# Reading a nanobody's interface with a DUF2203 protein

The surface this nanobody covers combines helices, rich in aromatic and aliphatic side chains, with a neighbouring strand and loop that carry charged and polar groups. It belongs to a DUF2203 family protein from the Nitrospinae/Tectomicrobia group. All structures and outcomes here are computed, with binding judged by scoring predicted complexes and never measured.

Target: MSKKYFTVEEANRLLPEIIPILRRLMRLHRSISTIAPREVKRLARSRAQNGGSAQGNRYLHDYRQFRSWLLRLQEMGVLLKDVEQGLIDFPHLREGREVYLCWQLGEKGITYWHEIHAGYAGRQPL

Starting nanobody: QVQLQESGGGLEQAGDSLRLSCAASGLNFIFDVSGWFRQAPGKEREFVAYINPVLETTYYTNSVKGRFTISRDNAKNTVYLQMNSLKPEDTAVYYCARTRRLSSSSSEGYFTYWGQGTQVTVSS

In silico complex, binder last:
């Protein structure tokens, strides 16, 4: 997969498309997370071929949709970092080296960056 | 709550192979991202590998590519690290980690659950 680096302007231009995808991912993740423990064990043994319960069927359906939307983000070159907090990173070149532009759902635009290994906790203003 | 337990560490000679296991108990989702990290004496803990079951992808730090393989057995709720062609620089305490954030990240800050670690020692 070719590495794409975003400018701040390019990343900001993608946010309107990313926001609805991210909201879908967050909703699907919450739905997936509500399954009863016994259904998770049942699905693990059956290799996801268990159509015998409504909860199991919903879980498999939501998982497939979640994967589809996550692949769309990946195709755009956007990195999902925390689905619960709505956190994403964009690969970016800063002074000739690779860093991440960091954006969390609810922020107006891209105003932070961090070193690749620092994560959200190490974010700095642009 | 997920509880993780590593096993399979030990003393090996350079060029040998070793397989680490990480058994998980408690409430588990078959779609959690699993990873291995390691910490050599006097160094910071570093990323080794992760497996993302949602994307069906694996990722490795450069120093282990081609030698180490991460895999998962959902029925046993266990993650493995097969370590081939061991080198003295692979000597470390190996930690398994897991997250429900479904993150594709080598940063340890994105992993929620951690094991206690298992020692791997590789002599020349």
């Amino acid at each position: 997969m070719s590495k794409k680096y975003f400018t701040v302007e390019e990343a900001n231009r993608l946010l309107p498309e990313i926001i609805p995808i991210l909201r879908r991912l967050m909703r699907l993740h919450r739905s997936i997370s509500t399954i009863a423990p016994r259904e998770v064990k049942r699905l693990a043994r059956s290799r996801a071929q268990n159509g015998g319960s409504a909860q199991g069927n919903r879980y498999l359906h939501d998982y497939r949709q979640f994967r589809s939307w996550l692949l769309r983000l990946q195709e755009m070159g956007v990195l999902l970092k925390d689905v619960e907090q709505g956190l994403i990173d964009f690969p970016h070149l800063r002074e000739g080296r690779e860093v991440y532009l960091c954006w969390q759902l609810g922020e107006k635009g891209i105003t932070y960056w961090h070193e690749i290994h620092a994560g959200y906790a190490g974010r700095q203003p642009l | 709550q997920v509880q993780l337990q590593e096993s399979g560490g030990g003393l090996e000679q350079a060029g040998d192979s070793l397989r680490l296991s990480c058994a998980a108990s408690g409430l588990n989702f078959i779609f959690d991202v699993s990873g291995w990290f390691r910490q050599a004496p006097g160094k910071e803990r570093e990323f080794v590998a992760y497996i993302n079951p949602v994307l069906e992808t694996t990722y490795y730090t450069n120093s282990v590519k081609g030698r180490f393989t991460i895999s998962r057995d959902n029925a046993k709720n266990t993650v493995y690290l097969q370590m081939n062609s061991l080198k003295p620089e692979d000597t470390a305490v190996y930690y398994c980690a897991r997250t429900r954030r479904l993150s594709s990240s080598s940063s340890e800050g994105y992993f929620t659950y951690w094991g206690q670690g298992t020692q791997v020692t590789v002599s020349s």

Numbering runs sequentially along each chain, without an antibody scheme. Each step makes swaps in the reference, the best design so far. Swapped residues always belong to the binder, and their contact partners to the target.

## 1. What does Phe29Trp + Val54Ile + Ser103Asn do?

Phe29 in CDR1 touches target Ser33 and Val40. Val54 in CDR2 rests among Tyr63, Phe66, Arg67 and Leu70, and Ser103 in CDR3 hydrogen-bonds to the Lys81 backbone.

Result: The variant ranks far lower, with no reliable pose. All three side chains grow, so crowding is possible.

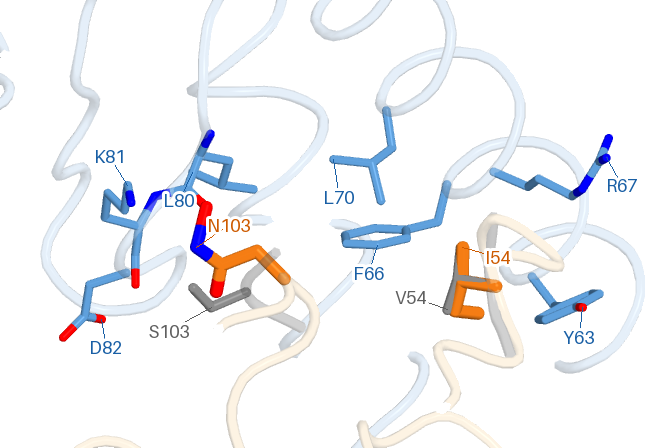
Val54Ile and Ser103Asn near target Phe66 and Lys81, with old side chains gray, new ones orange and target residues blue. Dashes in these pictures mark polar contacts in a single prediction; only those that persist from model to model count as bonds in the text.

## 2. How does Phe29Met + Val54Trp + Ser103Trp fare?

The same positions change, facing the target's Ser33, Phe66 and Lys81 respectively.

Result: It is greatly inferior by the score, and its placement is uncertain. Two tryptophans may be too bulky for these sites.

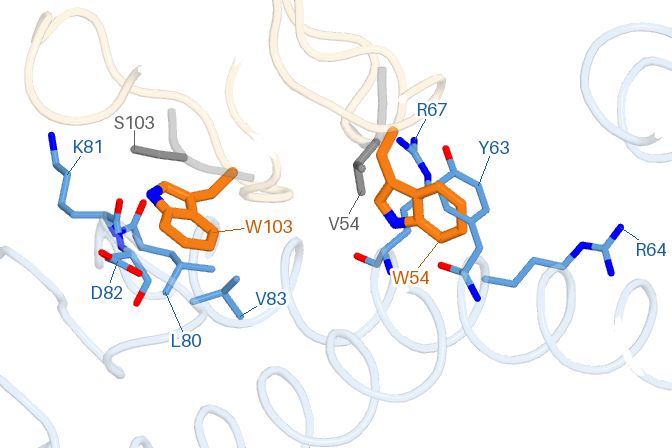
Val54Trp and Ser103Trp, overlaid on the earlier pose, near target Tyr63, Arg67 and Lys81.

## 3. What follows from Ser104Trp?

Ser104 in CDR3 only grazes target Leu80 and Lys81.

Result: This single swap ranks far lower and yields no dependable pose. A large ring may obstruct the loop's approach to the strand.

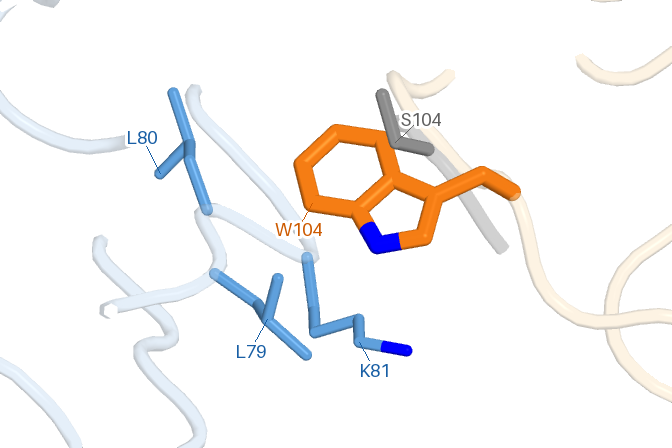
Ser104Trp beside target Leu79, Leu80 and Lys81.

## 4. What about Phe31Leu + Pro53Glu + Ser103Gly?

Phe31 in CDR1 lies against target Ile32, Tyr59 and Tyr63. Pro53 in CDR2 brushes Tyr63, while Ser103 bonds to Lys81.

Result: The design ranks lower, without a trustworthy pose. Losing proline and gaining glycine could loosen two loops.

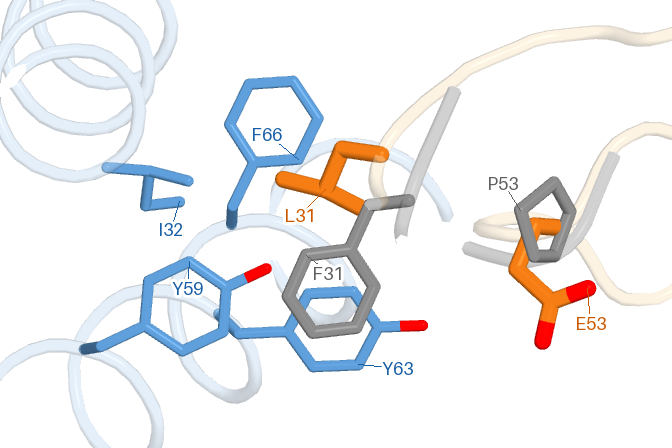
Phe31Leu and Pro53Glu near target Ile32, Tyr59 and Tyr63.

## 5. How does Phe31Ile compare?

The Phe31 ring meets target Ile32, Tyr59 and Tyr63.

Result: Superior by the score, this becomes the reference. Ile31 keeps Ile32 and Tyr63 but drops Tyr59, and binder Leu27 leaves target Pro37. Isoleucine suits a hydrophobic patch, but these losses do not explain the gain.

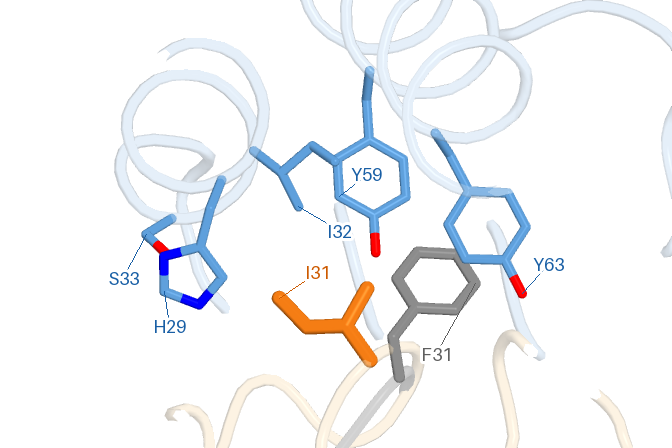
Phe31Ile beside target Ile32, Tyr59 and Tyr63.

## 6. What does Arg101Ser do?

Arg101 in CDR3 forms salt bridges with target Asp82 and Glu84 and pairs its backbone with Val83.

Result: It ranks far lower, and no pose is convincing. Serine cannot make those bridges, which this arrangement probably relies on.

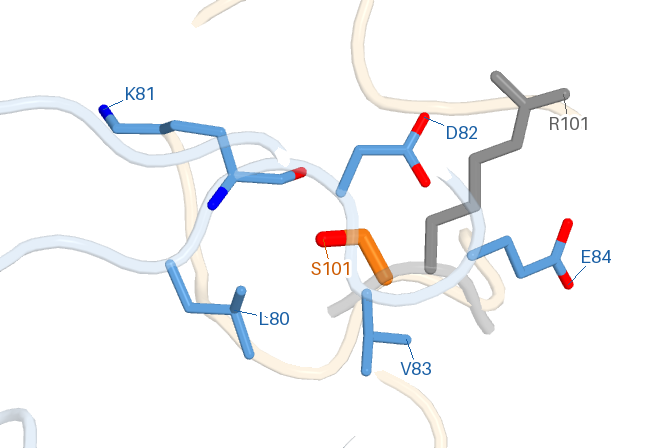
Arg101Ser, overlaid on the earlier pose, near target Asp82, Val83 and Glu84.

## 7. What comes of Leu55Met?

Leu55 in CDR2 sits against target Leu70, Leu71 and Gln74.

Result: The swap is inferior by the score. Met55 has the same partners, so contacts offer no explanation; branched, less flexible leucine may fit more snugly.

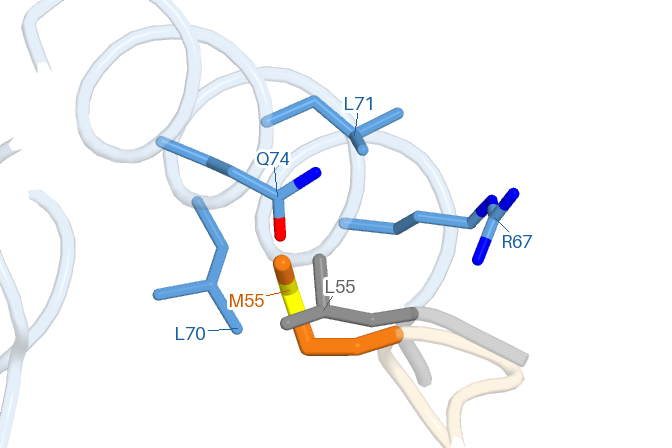
Leu55Met against target Leu70, Leu71 and Gln74.

## 8. And Pro53Leu?

Pro53 makes only glancing contact with target Tyr63.

Result: The variant ranks far lower and cannot be placed reliably. Since both replacements tried here occur in lower-ranked designs, proline may matter for shaping CDR2.

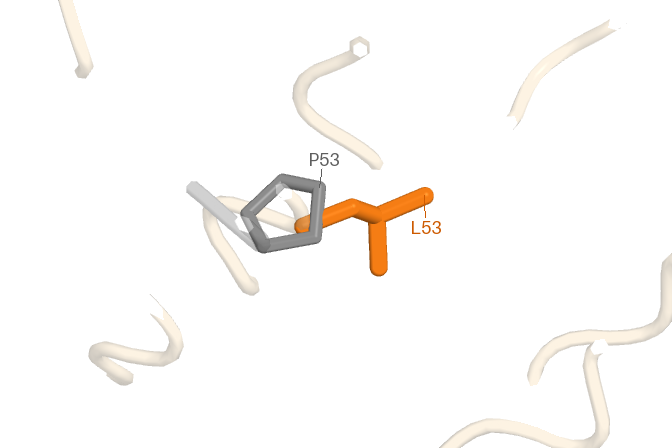
Pro53Leu, with no target residue near enough to be drawn.

## 9. How does Val33Pro + Arg101Ser + Gly109Ser fare?

Val33 in CDR1 and Gly109 in CDR3 have no lasting partners. Arg101 bridges to target Asp82 and Glu84.

Result: The trio ranks higher and is carried forward, in a shifted pose. Ser101 hydrogen-bonds to the Leu80 backbone and touches Lys81, Ser109 bonds to the His117 backbone, and Pro33 stays out of contact. Binder Asn28 gains target Ser33 and Ile35. Arg101Ser ranked far lower alone, so its companions apparently allow an arrangement that can spare the arginine.

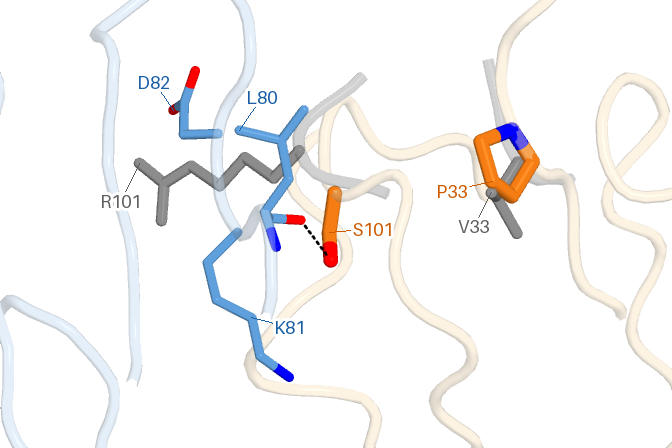
Arg101Ser and Val33Pro, with the old binder overlaid on the new pose and target Leu80, Lys81 and Asp82 drawn.

## 10. What does Leu27Met + Asn28Ile + Leu55Pro + Leu102Lys do?

In CDR1, Leu27 skims target Glu84, and Asn28 hydrogen-bonds to the backbone of Ile32, Ser33 and Ile35. Leu55 touches Leu70 and Leu71. Leu102 in CDR3 nestles among Phe66, Leu70, Leu80 and Val83.

Result: This set is far inferior by the score, with no settled pose. Burying lysine in a hydrophobic pocket is one plausible cause, and losing asparagine's bonds is another.

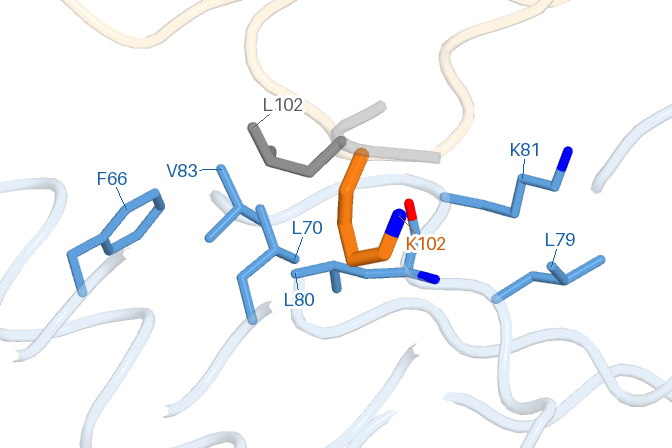
Leu102Lys, overlaid on the earlier pose, among target Phe66, Leu70, Leu80 and Val83.

## 11. What about Ile31Phe + Arg100Lys + Ser106Thr + Tyr110Glu?

Ile31 touches target His29, Ile32, Tyr63 and Phe66. In CDR3, Arg100 bridges to Glu84, Ser106 has no regular partner, and Tyr110 lies against Lys81 and Gly119.

Result: The combination ranks higher and becomes the reference. Phe31 keeps the same partners, Lys100 retains the bridge and touches Asp82, and Thr106 remains free. Glu110 forms a salt bridge with Lys81, as does binder Glu56 with target Arg67. Better charge pairing may be responsible, though no swap is isolated.

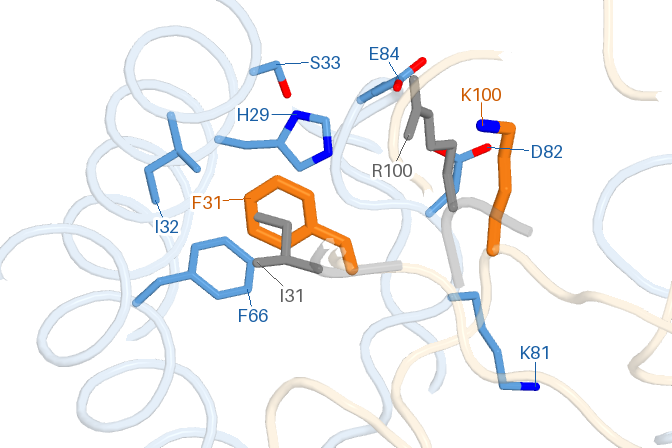
Ile31Phe and Arg100Lys near target Ile32, Phe66, Asp82 and Glu84.

## 12. What follows from Asn28Ile + Phe31Tyr + Ser109Lys?

Asn28 hydrogen-bonds to target Ser33, Phe31 occupies the patch around Ile32, and Ser109 touches His117.

Result: It ranks lower. Tyr31 adds a hydrogen bond to His29 and Lys109 still meets His117, but Ile28 loses contact. Giving up that polar anchor may outweigh the new bond.

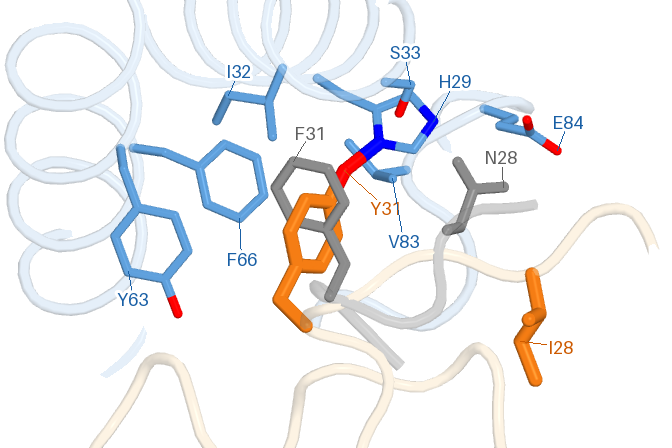
Phe31Tyr and Asn28Ile near target His29, Ile32 and Ser33.

## 13. How does Asn28Ala + Phe31Ile + Leu55Trp + Glu110Phe compare?

Asn28 bonds to target Ser33, and Phe31 faces Ile32 and Tyr63. Leu55 touches Leu70 and Leu71, and Glu110 bridges to Lys81.

Result: By the score, it is much inferior. Ala28 touches Pro37, Ile31 keeps its partners, Trp55 also reaches Arg67, and Phe110 leans on Lys81. The salt bridges from binder positions 56 and 110 both vanish, and added packing seems a poor substitute.

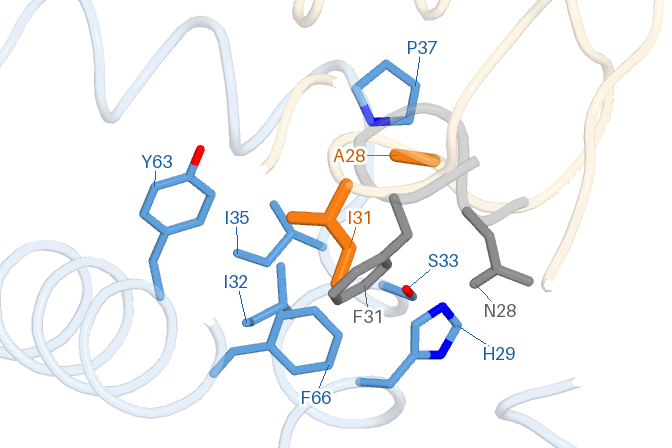
Phe31Ile and Asn28Ala near target Ile32, Ser33 and Pro37.

## 14. What does Phe31Tyr + Leu55Ala + Leu102Ile do?

Phe31 and Leu102 share target Phe66, while Leu55 and Leu102 share Leu70. Leu102 also pairs its backbone with Leu80.

Result: The design ranks far lower, leaving its pose in doubt. Shortening one leucine and rebranching the other may spoil the hydrophobic fit.

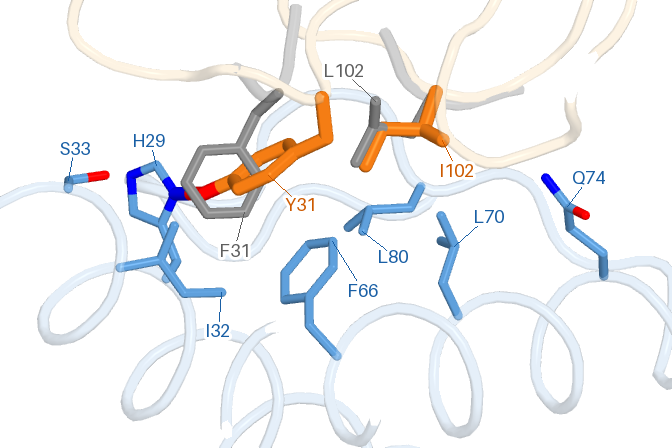
Phe31Tyr and Leu102Ile near target Ile32, Phe66, Leu70 and Leu80.

## 15. What comes of Val54Leu + Ser103Ala + Ser104Asp?

Val54 touches target Phe66, Arg67 and Leu70. Ser103 meets Leu79 and Lys81, and Ser104 just reaches Gln74.

Result: Superior by the score, it becomes the reference. Leu54 adds Tyr63 and keeps a backbone hydrogen bond to Arg67. Ala103 rests on Leu79, Asp104 has no stable partner, and binder Phe29 gains target His29 and Ile32. Leucine may fill the helical surface better, but the swaps share the credit.

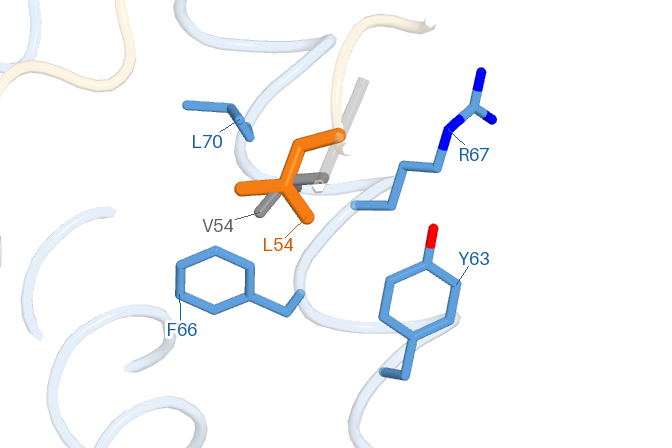
Val54Leu against target Tyr63, Phe66, Arg67 and Leu70.

## 16. How does Phe29Leu + Glu56Pro + Tyr59Val fare?

Phe29 lies against target His29, Ile32 and Phe66. In CDR2, Glu56 bridges to Arg67, while the binder's Tyr59 has no consistent partner.

Result: This variant ranks lower. Leu29 and Val59 make no lasting contact, and Pro56 only brushes Arg67. The lost ring packing and salt bridge are likely costs.

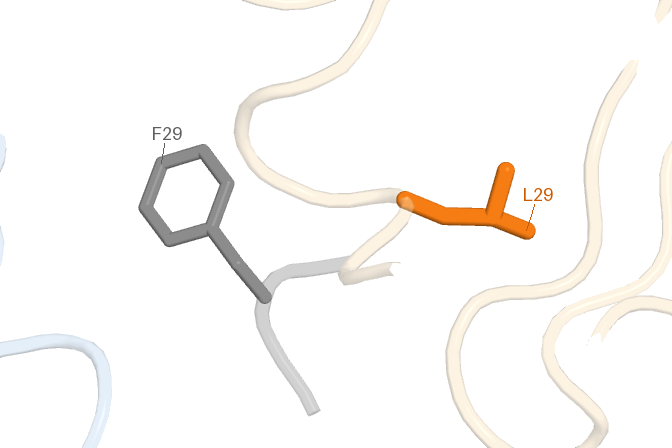
Phe29Leu, with the old binder overlaid on the new pose and no target residue near enough to be drawn.

## 17. What about Leu54Gln + Ser101Glu + Ala103Ile?

Leu54 touches target Tyr63, Phe66 and Leu70. Ser101 pairs its backbone with Lys81, and Ala103 meets Leu79.

Result: It ranks far lower, with no credible pose. Glutamine is polar for this patch, glutamate could be repelled by target Asp82, and isoleucine may crowd the strand.

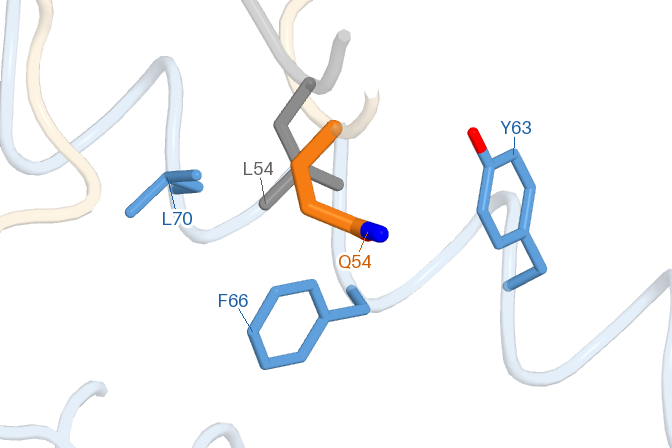
Leu54Gln beside target Tyr63, Phe66 and Leu70.

## Which design ranks highest?

The design from step 15 ranks far higher than the start and has a confidently predicted interface. It carries Val33Pro + Val54Leu + Arg100Lys + Arg101Ser + Ser103Ala + Ser104Asp + Ser106Thr + Gly109Ser + Tyr110Glu, with Phe31 restored.

Final nanobody: QVQLQESGGGLEQAGDSLRLSCAASGLNFIFDPSGWFRQAPGKEREFVAYINPLLETTYYTNSVKGRFTISRDNAKNTVYLQMNSLKPEDTAVYYCARTKSLADSTSESEFTYWGQGTQVTVSS

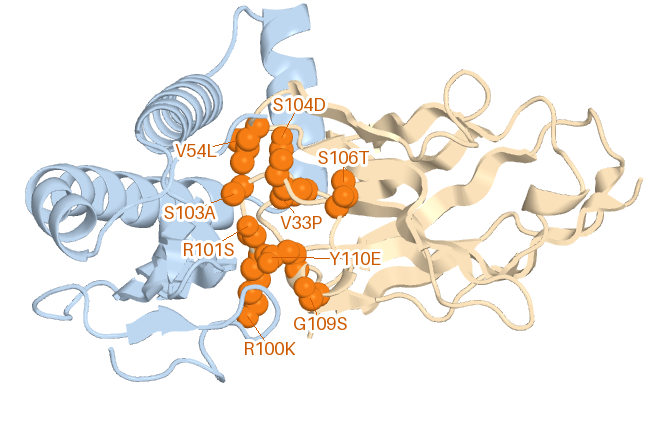
The whole final complex, target pale blue and binder pale orange, with side chains that differ from the start as orange spheres.

## What does this target want from a binder?

The predictions favor hydrophobic cover for target Ile32, Tyr63, Phe66 and Leu70, supplied by binder Phe29, Phe31, Leu54, Leu55 and Leu102. Isoleucine can also serve at 31, depending on context.

Around that core they favor matched charges: binder Glu56 with target Arg67, Lys100 with Asp82, and Glu110 with Lys81. Binder Ser101 and Leu102 pair their backbones with the target strand, beside a small Ala103, while Asn28 and Ser109 hydrogen-bond to target Ser33 and His117.

Single swaps argue against tryptophan at binder position 104, leucine at 53 and methionine at 55, and against losing Arg101 without accompanying changes. Grouped swaps suggest, less firmly, avoiding bulk at 103, polar or charged side chains at 54 and 102, and the loss of Asn28 or the salt bridges.